# Mutating a nanobody against the molybdopterin synthase sulfur carrier subunit

The nanobody covers a patch of strands and loops on the molybdopterin synthase sulfur carrier subunit from Pseudomonadota. Aromatic and other hydrophobic side chains make up much of this surface, alongside arginines and glutamates. Every structure and every effect on binding described here is computed, not measured.

Target sequence: MDIKVRYFASMRDRMGRAEETVTVERDGITVEELWRQVAGGQEMPPNLLIAVNMEYTDASRQLKSGDEVAFFPPVTGG

Starting nanobody: QVQLVESGGGMVQPGGSLRLSCAASGFTYSYSIDSWVRRAPGKGPEWVSTIIEGEPGPSYAESVEGRFTISRDNAKNTLYLQMNSLKPEDTALYYCAKMVRGYGGSLGTYWGQGTQVTVSS

This is the structural model for those sequences.
């Protein structure tokens, strides 16, 4: 299945790109599993902001074909 | 009660311009990610542009980059989308979306009602 991934603000610099389409082996992978495929060994930042279809979610969210995943820089504090 | 109210839509000819506004009220937050999302007839939502409070450089979908400009007026608590060089494919219902983090760390996503933009001869 194909997932569109978008990186916002400083995440663009961190990932070296603004967006990509990721083909994954199975349906129902989580956002965390997707991160491991795109991040080149980088750890997921603490408090990373995650959206699916422009709605806040967390790294355990299961994905389906056609979903758009957005990563935003972590917020300070909290 | 929190509220987002879009305005500024209308009918224009190809090549024309419109400026959309999204007035926000009733929000209490420490952090905000503000976006425009559009939905063309018979299609799913399409991300258009995002501006993040405290971060440099707004982001745009490739299809609108160079033509649309997102901005905020913090004194008026209003998000704007300046749309220039409009094309028929820009015809859609345009929503503002506000993704906020409250002072206790809670996250919320809020949508306005949408404002219609129609680009046709």
């Amino acid at each position: 299945m194909d997932i569109k991934v978008r990186y916002f603000a400083s995440m663009r610099d961190r990932m070296g790109r603004a967006e990509e389409t990721v083909t994954v082996e199975r349906d129902g992978i989580t956002v965390e599993e997707l991160w491991r495929q795109v991040a080149g060994g980088q750890e997921m930042p603490p408090n990373l902001l995650i959206a699916v279809n422009m709605e806040y979610t967390d790294a355990s969210r299961q994905l389906k074909s056609g979903d758009e995943v957005a990563f935003f820089p972590p917020v300070t504090g909290g | 009660q929190v509220q987002l109210v879009e305005s500024g839509g209308g009918m224009v000819q190809p090549g024309g311009s419109l400026r959309l506004s999204c007035a926000a009220s009733g929000f209490t937050y420490s952090y905000s990610i503000d976006s425009w999302v559009r939905r063309a007839p018979g299609k799913g939502p399409e991300w258009v542009s995002t501006i993040i409070e405290g971060e440099p450089g707004p982001s745009y979908a490739e299809s609108v980059e160079g033509r649309f400009t997102i901005s905020r007026d913090n004194a008026k608590n209003t998000l704007y989308l300046q749309m220039n060089s409009l094309k028929p494919e820009d015809t859609a219902l345009y929503y503002c979306a506000k993704m906020v983090r409250g002072y206790g760390g809670s996250l919320g996503t809020y949508w306005g009602q949408g404002t219609q933009v129609t680009v046709s001869s």

Numbering runs sequentially along each chain and follows no antibody scheme. At the start, the binder's CDR2 loop and framework Trp47 gather around target Phe8, while CDR1 and CDR3 cover target Tyr56, Phe72 and Val75. Each variant is compared with the baseline, the best design so far.

## Variant 1: Thr109Arg

Thr109Arg in CDR3 gives a poorer predicted binder. The threonine rests against target Glu55 and hydrogen bonds to the backbone of target Tyr56, whereas the arginine variant cannot be placed reliably. Arginine could in principle pair with the glutamate, but it is probably ill-shaped for the threonine's close approach to the backbone.

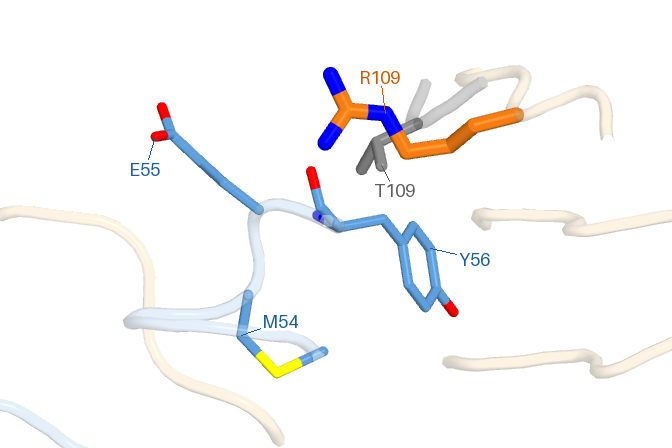
Thr109Arg, with the old side chain in gray, the new one in orange, and target Met54, Glu55 and Tyr56 in blue. Each close-up shows one of several predicted models, with close polar atoms joined by dashes; the text goes by what most predictions agree on, which may be fewer bonds.

## Variant 2: Ile33Met

With Ile33Met in CDR1, predicted affinity falls. Isoleucine lies against target Tyr56 and Phe72, and methionine yields no dependable model of the complex. Both are hydrophobic, so the branched, less flexible shape may be what suits these rings.

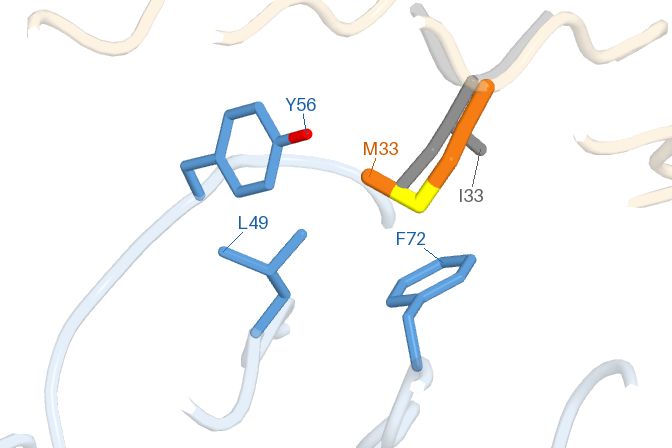
Ile33Met beside target Leu49, Tyr56 and Phe72.

## Variant 3: Ser59Leu and Val100Trp

Together, Ser59Leu in CDR2 and Val100Trp in CDR3 lower predicted affinity. Leucine keeps contact with target Phe8 but trades serine's hydrogen bond to target Arg12 for packing. Binder residue 100 only grazes target Tyr56 either way. Binder Thr109 and Trp111 also lose their hydrogen bonds to the target, a plausible cost that cannot be assigned to either mutation alone.

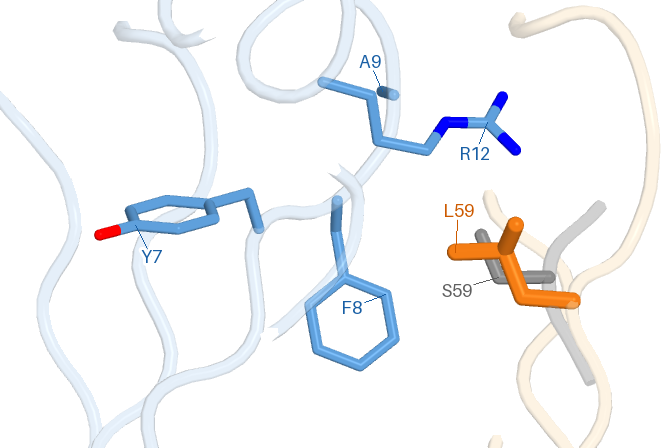
Ser59Leu with target Tyr7, Phe8, Ala9 and Arg12.

## Variant 4: Thr50Leu

Thr50Leu in CDR2 leaves predicted affinity about level and is not kept. Leucine retains threonine's contact with target Phe8 and also reaches Phe72. The framework gains packing on target Met54 and Phe72, but other contacts lapse, including binder Trp47 with target Arg6 and binder Met99 with target Ala51. The gains and losses may cancel.

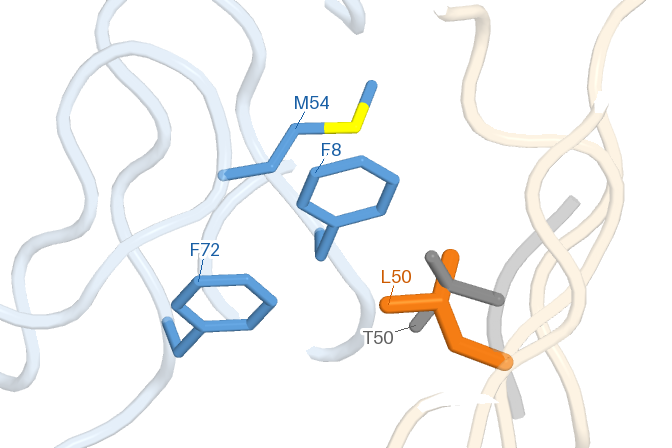
Thr50Leu among target Phe8, Met54 and Phe72.

## Variant 5: Gly108Ile

Gly108Ile in CDR3 makes a better predicted binder and becomes the baseline. Like glycine, isoleucine hardly reaches target Tyr56. The changes lie elsewhere: binder Ser35 and Val37 now meet target Met54, and binder Pro45 meets target Asn53, although binder Trp111 loses its hydrogen bond to target Glu55. Replacing a flexible glycine may alter how the nanobody seats itself.

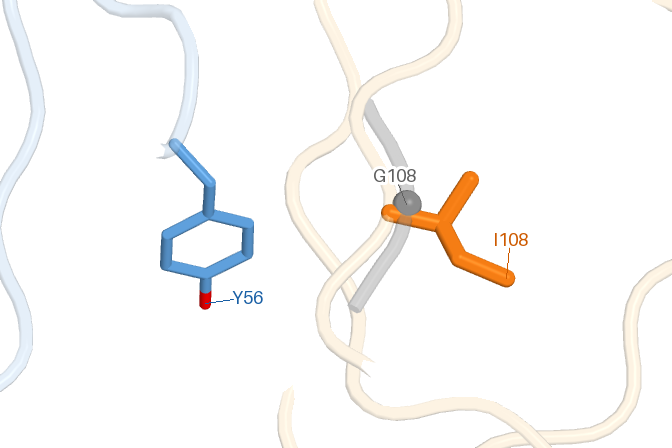
Gly108Ile shown with target Tyr56.

## Variant 6: Met99Phe and Thr109Tyr

When CDR3 carries Met99Phe and Thr109Tyr, predicted affinity falls sharply. In the baseline, the methionine spans target Ala51, Met54, Tyr56 and Phe72, and the threonine bonds to the target backbone. The variant has no reliable placement. Rigid rings may fit these sites poorly, though the pair does not reveal each one's share.

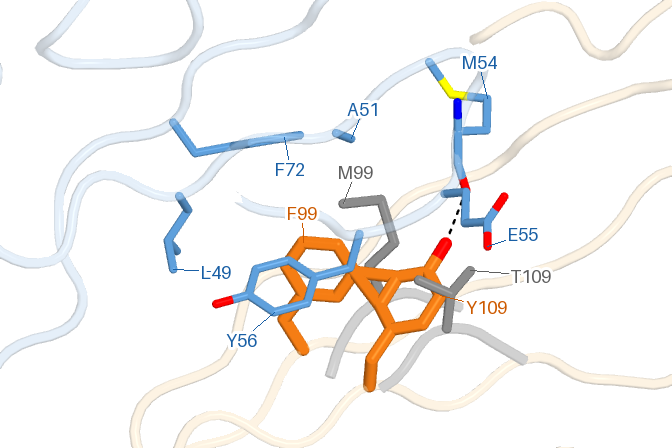
Met99Phe and Thr109Tyr with target Leu49, Ala51, Met54, Glu55, Tyr56 and Phe72.

## Variant 7: Val100Thr

The Val100Thr variant is a poorer predicted binder. Valine and its polar lookalike both just brush target Tyr56. Binder Glu55 gains contact with target Pro73, but binder Ser35, Pro45 and Met99 part from target Met54, Asn53 and Ala51, respectively. The effect seems indirect, perhaps acting through the shape of CDR3.

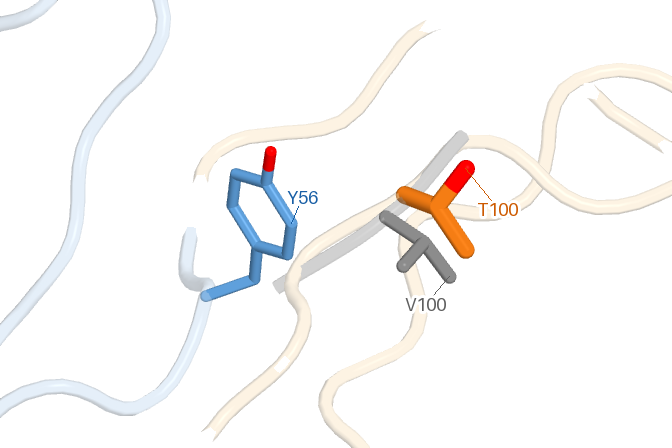
Val100Thr shown with target Tyr56.

## Variant 8: Arg101Leu

Arg101Leu in CDR3 lowers predicted affinity. Either side chain lies against target Val75, and binder Trp111 regains its hydrogen bond to target Glu55. However, binder Ser35, Pro45 and Met99 lose the same contacts as with Val100Thr, which suggests that this packing outweighs the recovered bond.

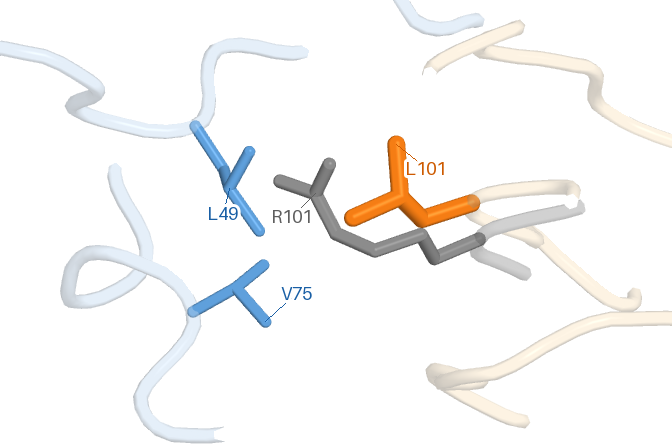
Arg101Leu near target Leu49 and Val75.

## Variant 9: Val100Phe and Thr109Met

Combining Val100Phe with Thr109Met produces a much poorer predicted binder, with no trustworthy bound arrangement. The valine has little direct contact to lose, but methionine removes the threonine hydroxyl beside the target Tyr56 backbone. That is a plausible cause, although position 100 may contribute too.

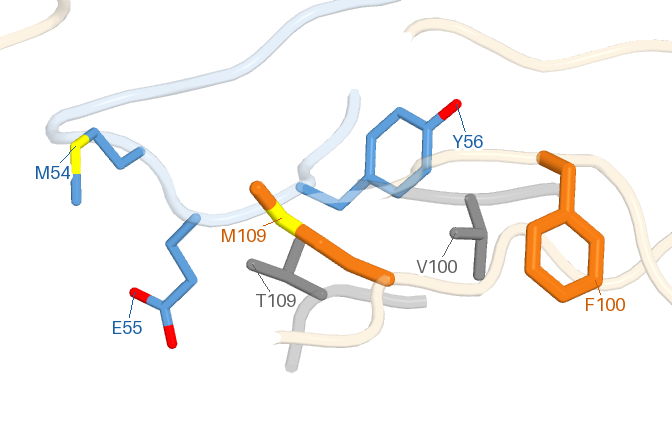
Val100Phe and Thr109Met with target Met54, Glu55 and Tyr56.

## Variant 10: Ser59Tyr

With Ser59Tyr, predicted affinity rises, and the mutation joins Gly108Ile in the baseline. Serine at this stage contacts only target Phe8. Tyrosine packs against both Phe8 and Arg12 of the target and hydrogen bonds to its Ala9 backbone. The ring appears to supply a broad surface while holding a polar tip within reach of the main chain.

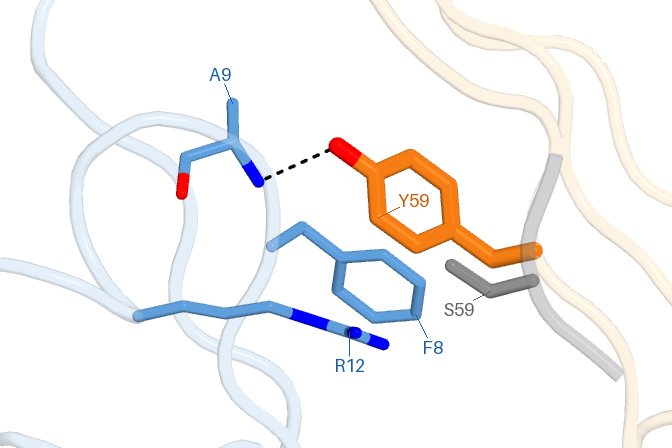
Ser59Tyr beside target Phe8, Ala9 and Arg12.

## Variant 11: Ile33Met and Leu107Lys

Ile33Met paired with Leu107Lys sends predicted affinity steeply down. In the baseline, the isoleucine touches target Phe72 and the CDR3 leucine covers target Leu49 and Tyr56. The variant's position on the target is uncertain. Ile33Met is unfavorable alone in an earlier background, and a charge on this hydrophobic patch may add to the damage.

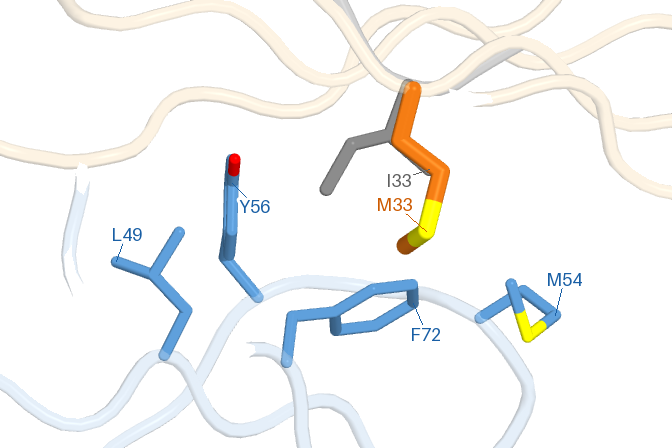
Ile33Met, overlaid on the earlier design's pose, with target Leu49, Met54, Tyr56 and Phe72.

## Variant 12: Glu55Asp and Ser106Glu

The nanobody with Glu55Asp in CDR2 and Ser106Glu in CDR3 is a better predicted binder, and both mutations carry forward. The shorter aspartate keeps glutamate's contact with target Ala9, while binder residue 106 has no lasting target contact in either form. The contacts do not explain the gain, and neither mutation can be credited alone.

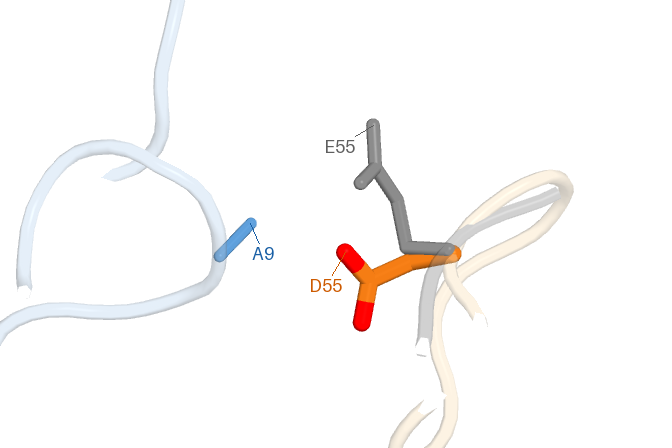
Binder Glu55Asp next to target Ala9.

## Variant 13: Met99Phe

Met99Phe alone causes a large fall in predicted affinity. Phenylalanine stays on target Tyr56 and picks up Leu49, but gives up methionine's contacts with target Ala51, Met54 and Phe72. Binder Leu107 also leaves target Tyr56, among other shifts. A flexible chain apparently threads between these residues in a way that a flat ring cannot.

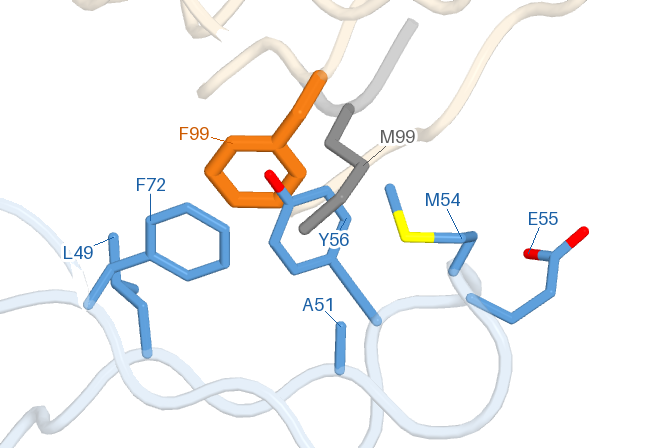
Met99Phe among target Leu49, Ala51, Met54, Glu55, Tyr56 and Phe72.

## Variant 14: Tyr59Leu

Tyr59Leu yields a far poorer predicted binder. Leucine still touches target Phe8 but loses both the packing on target Arg12 and the bond to the target Ala9 backbone. Hydrophobic bulk alone seems no substitute for tyrosine's reach and hydroxyl.

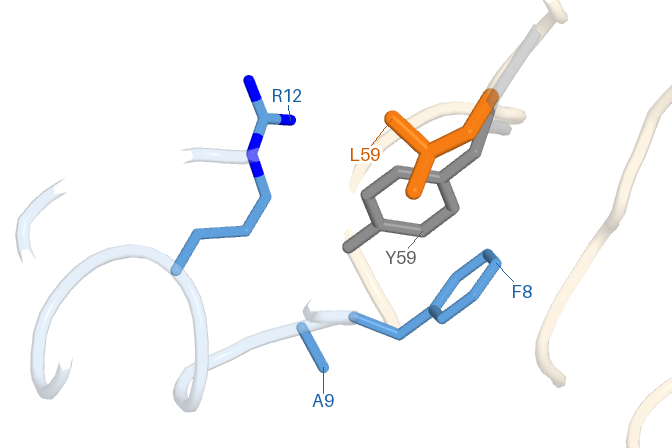
Tyr59Leu with target Phe8, Ala9 and Arg12.

## Variant 15: Ile108Thr

After Ile108Thr, predicted affinity is essentially unchanged, and isoleucine stays. Both residues make only glancing contact with target Tyr56. Both also branch at the beta carbon, so the earlier gain over glycine may reflect backbone restraint more than hydrophobicity.

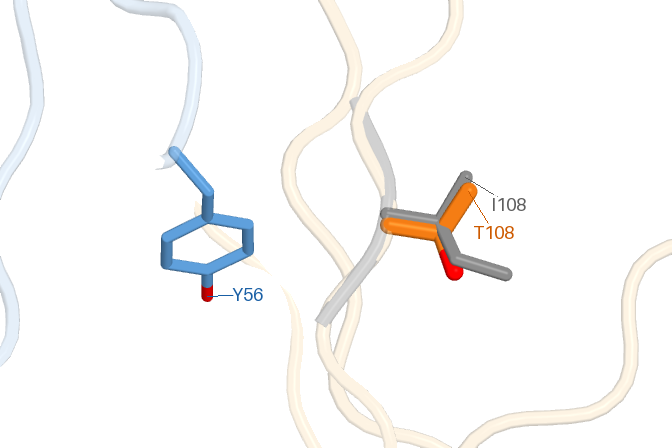
Ile108Thr shown with target Tyr56.

## Variant 16: Leu107Pro

Leu107Pro gives a poorer predicted binder. Leucine bridges target Leu49 and Tyr56, whereas proline touches only Tyr56. Its compact ring probably lacks the necessary reach and may also constrain CDR3 unfavorably.

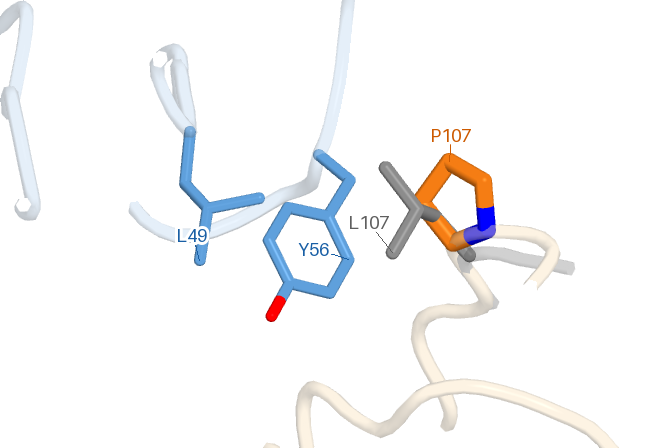
Leu107Pro beside target Leu49 and Tyr56.

## Variant 17: Tyr59Ser

With the reversion Tyr59Ser, predicted affinity falls. Serine contacts target Phe8 and hydrogen bonds to target Arg12, but tyrosine's packing on that arginine and its bond to target Ala9 disappear. Binder Ile52 also leaves target Phe8. Keeping a polar link may explain why serine costs less than leucine here.

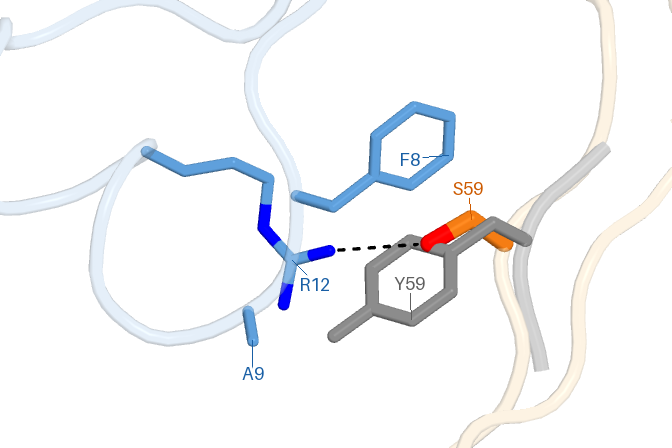
Tyr59Ser near target Phe8, Ala9 and Arg12.

## Variant 18: Thr109Val

The Thr109Val variant is a much poorer predicted binder and cannot be positioned with confidence. Valine nearly matches threonine in shape but has a methyl in place of the hydroxyl. This points to the hydrogen bond with the target Tyr56 backbone, beyond simple packing against target Glu55, as the important feature.

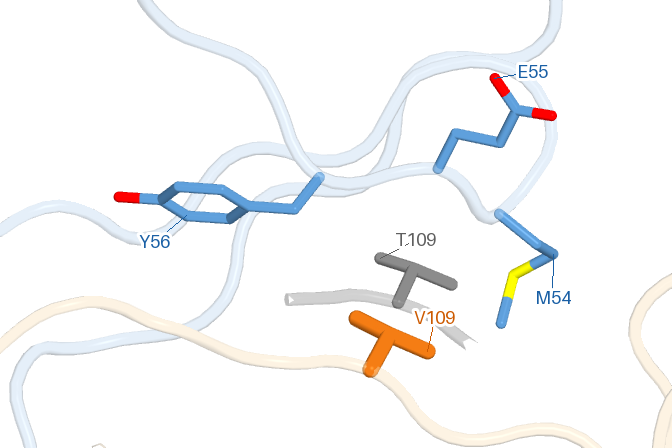
Thr109Val with target Met54, Glu55 and Tyr56.

## Variant 19: Ser35Thr and Thr50Asn

Ser35Thr in CDR1 and Thr50Asn in CDR2 together lower predicted affinity greatly. Asparagine maintains the contact with target Phe8, but binder residue 35 goes from packing against target Met54 to skimming it. Binder Met99 loses target Ala51 and Met54. Disturbed packing around Met54 is a likely cause, though either mutation could be responsible.

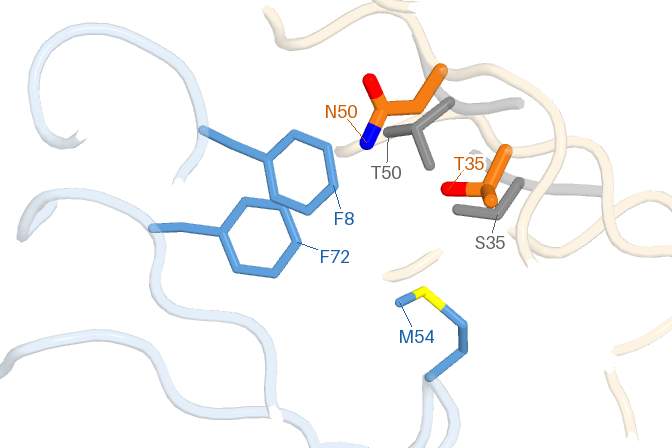
Ser35Thr and Thr50Asn among target Phe8, Met54 and Phe72.

## The resulting design

The best design carries Glu55Asp, Ser59Tyr, Ser106Glu and Gly108Ile. It is a far better predicted binder than the starting nanobody, and its interface is modelled with moderate confidence.

Final sequence: QVQLVESGGGMVQPGGSLRLSCAASGFTYSYSIDSWVRRAPGKGPEWVSTIIEGDPGPYYAESVEGRFTISRDNAKNTLYLQMNSLKPEDTALYYCAKMVRGYGGELITYWGQGTQVTVSS

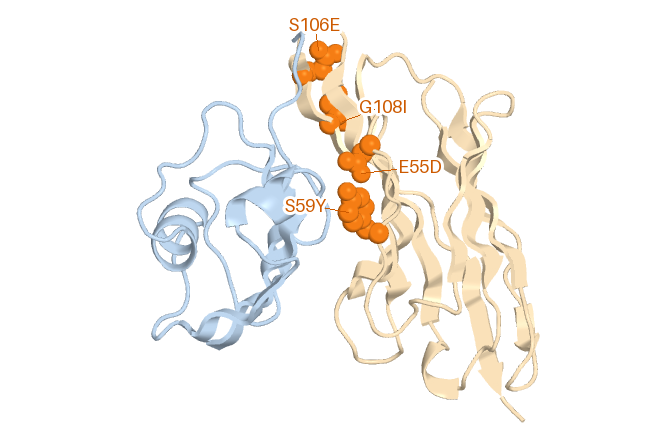
The whole final complex, with the target in pale blue, the binder in pale orange and the side chains that differ from the start as orange spheres.

## What this target wants from a binder

The predictions favor well-fitted hydrophobic packing combined with hydrogen bonds to the target backbone. Binder position 59 does best with tyrosine, which covers target Phe8 and Arg12 and bonds to Ala9. Position 99 prefers flexible methionine to phenylalanine amid target Ala51, Met54, Tyr56 and Phe72. Position 109 favors threonine, with its small polar side chain at the target Tyr56 backbone, and every variant that replaces it fares worse.

Around these anchors, the models favor branched hydrophobic residues, with binder Ile33 on target Phe72 and binder Leu107 across target Leu49 and Tyr56. Binder position 108 does better with isoleucine than glycine and accepts threonine, while position 50 tolerates leucine. Binder Asp55 and Glu106 are supported only as a pair.

The predictions argue against leucine at binder position 59, methionine at 33, proline at 107, and changes that loosen the packing around target Met54. They also favor keeping binder Val100 and Arg101, where a substitution can preserve the local contact yet weaken the modelled interface elsewhere.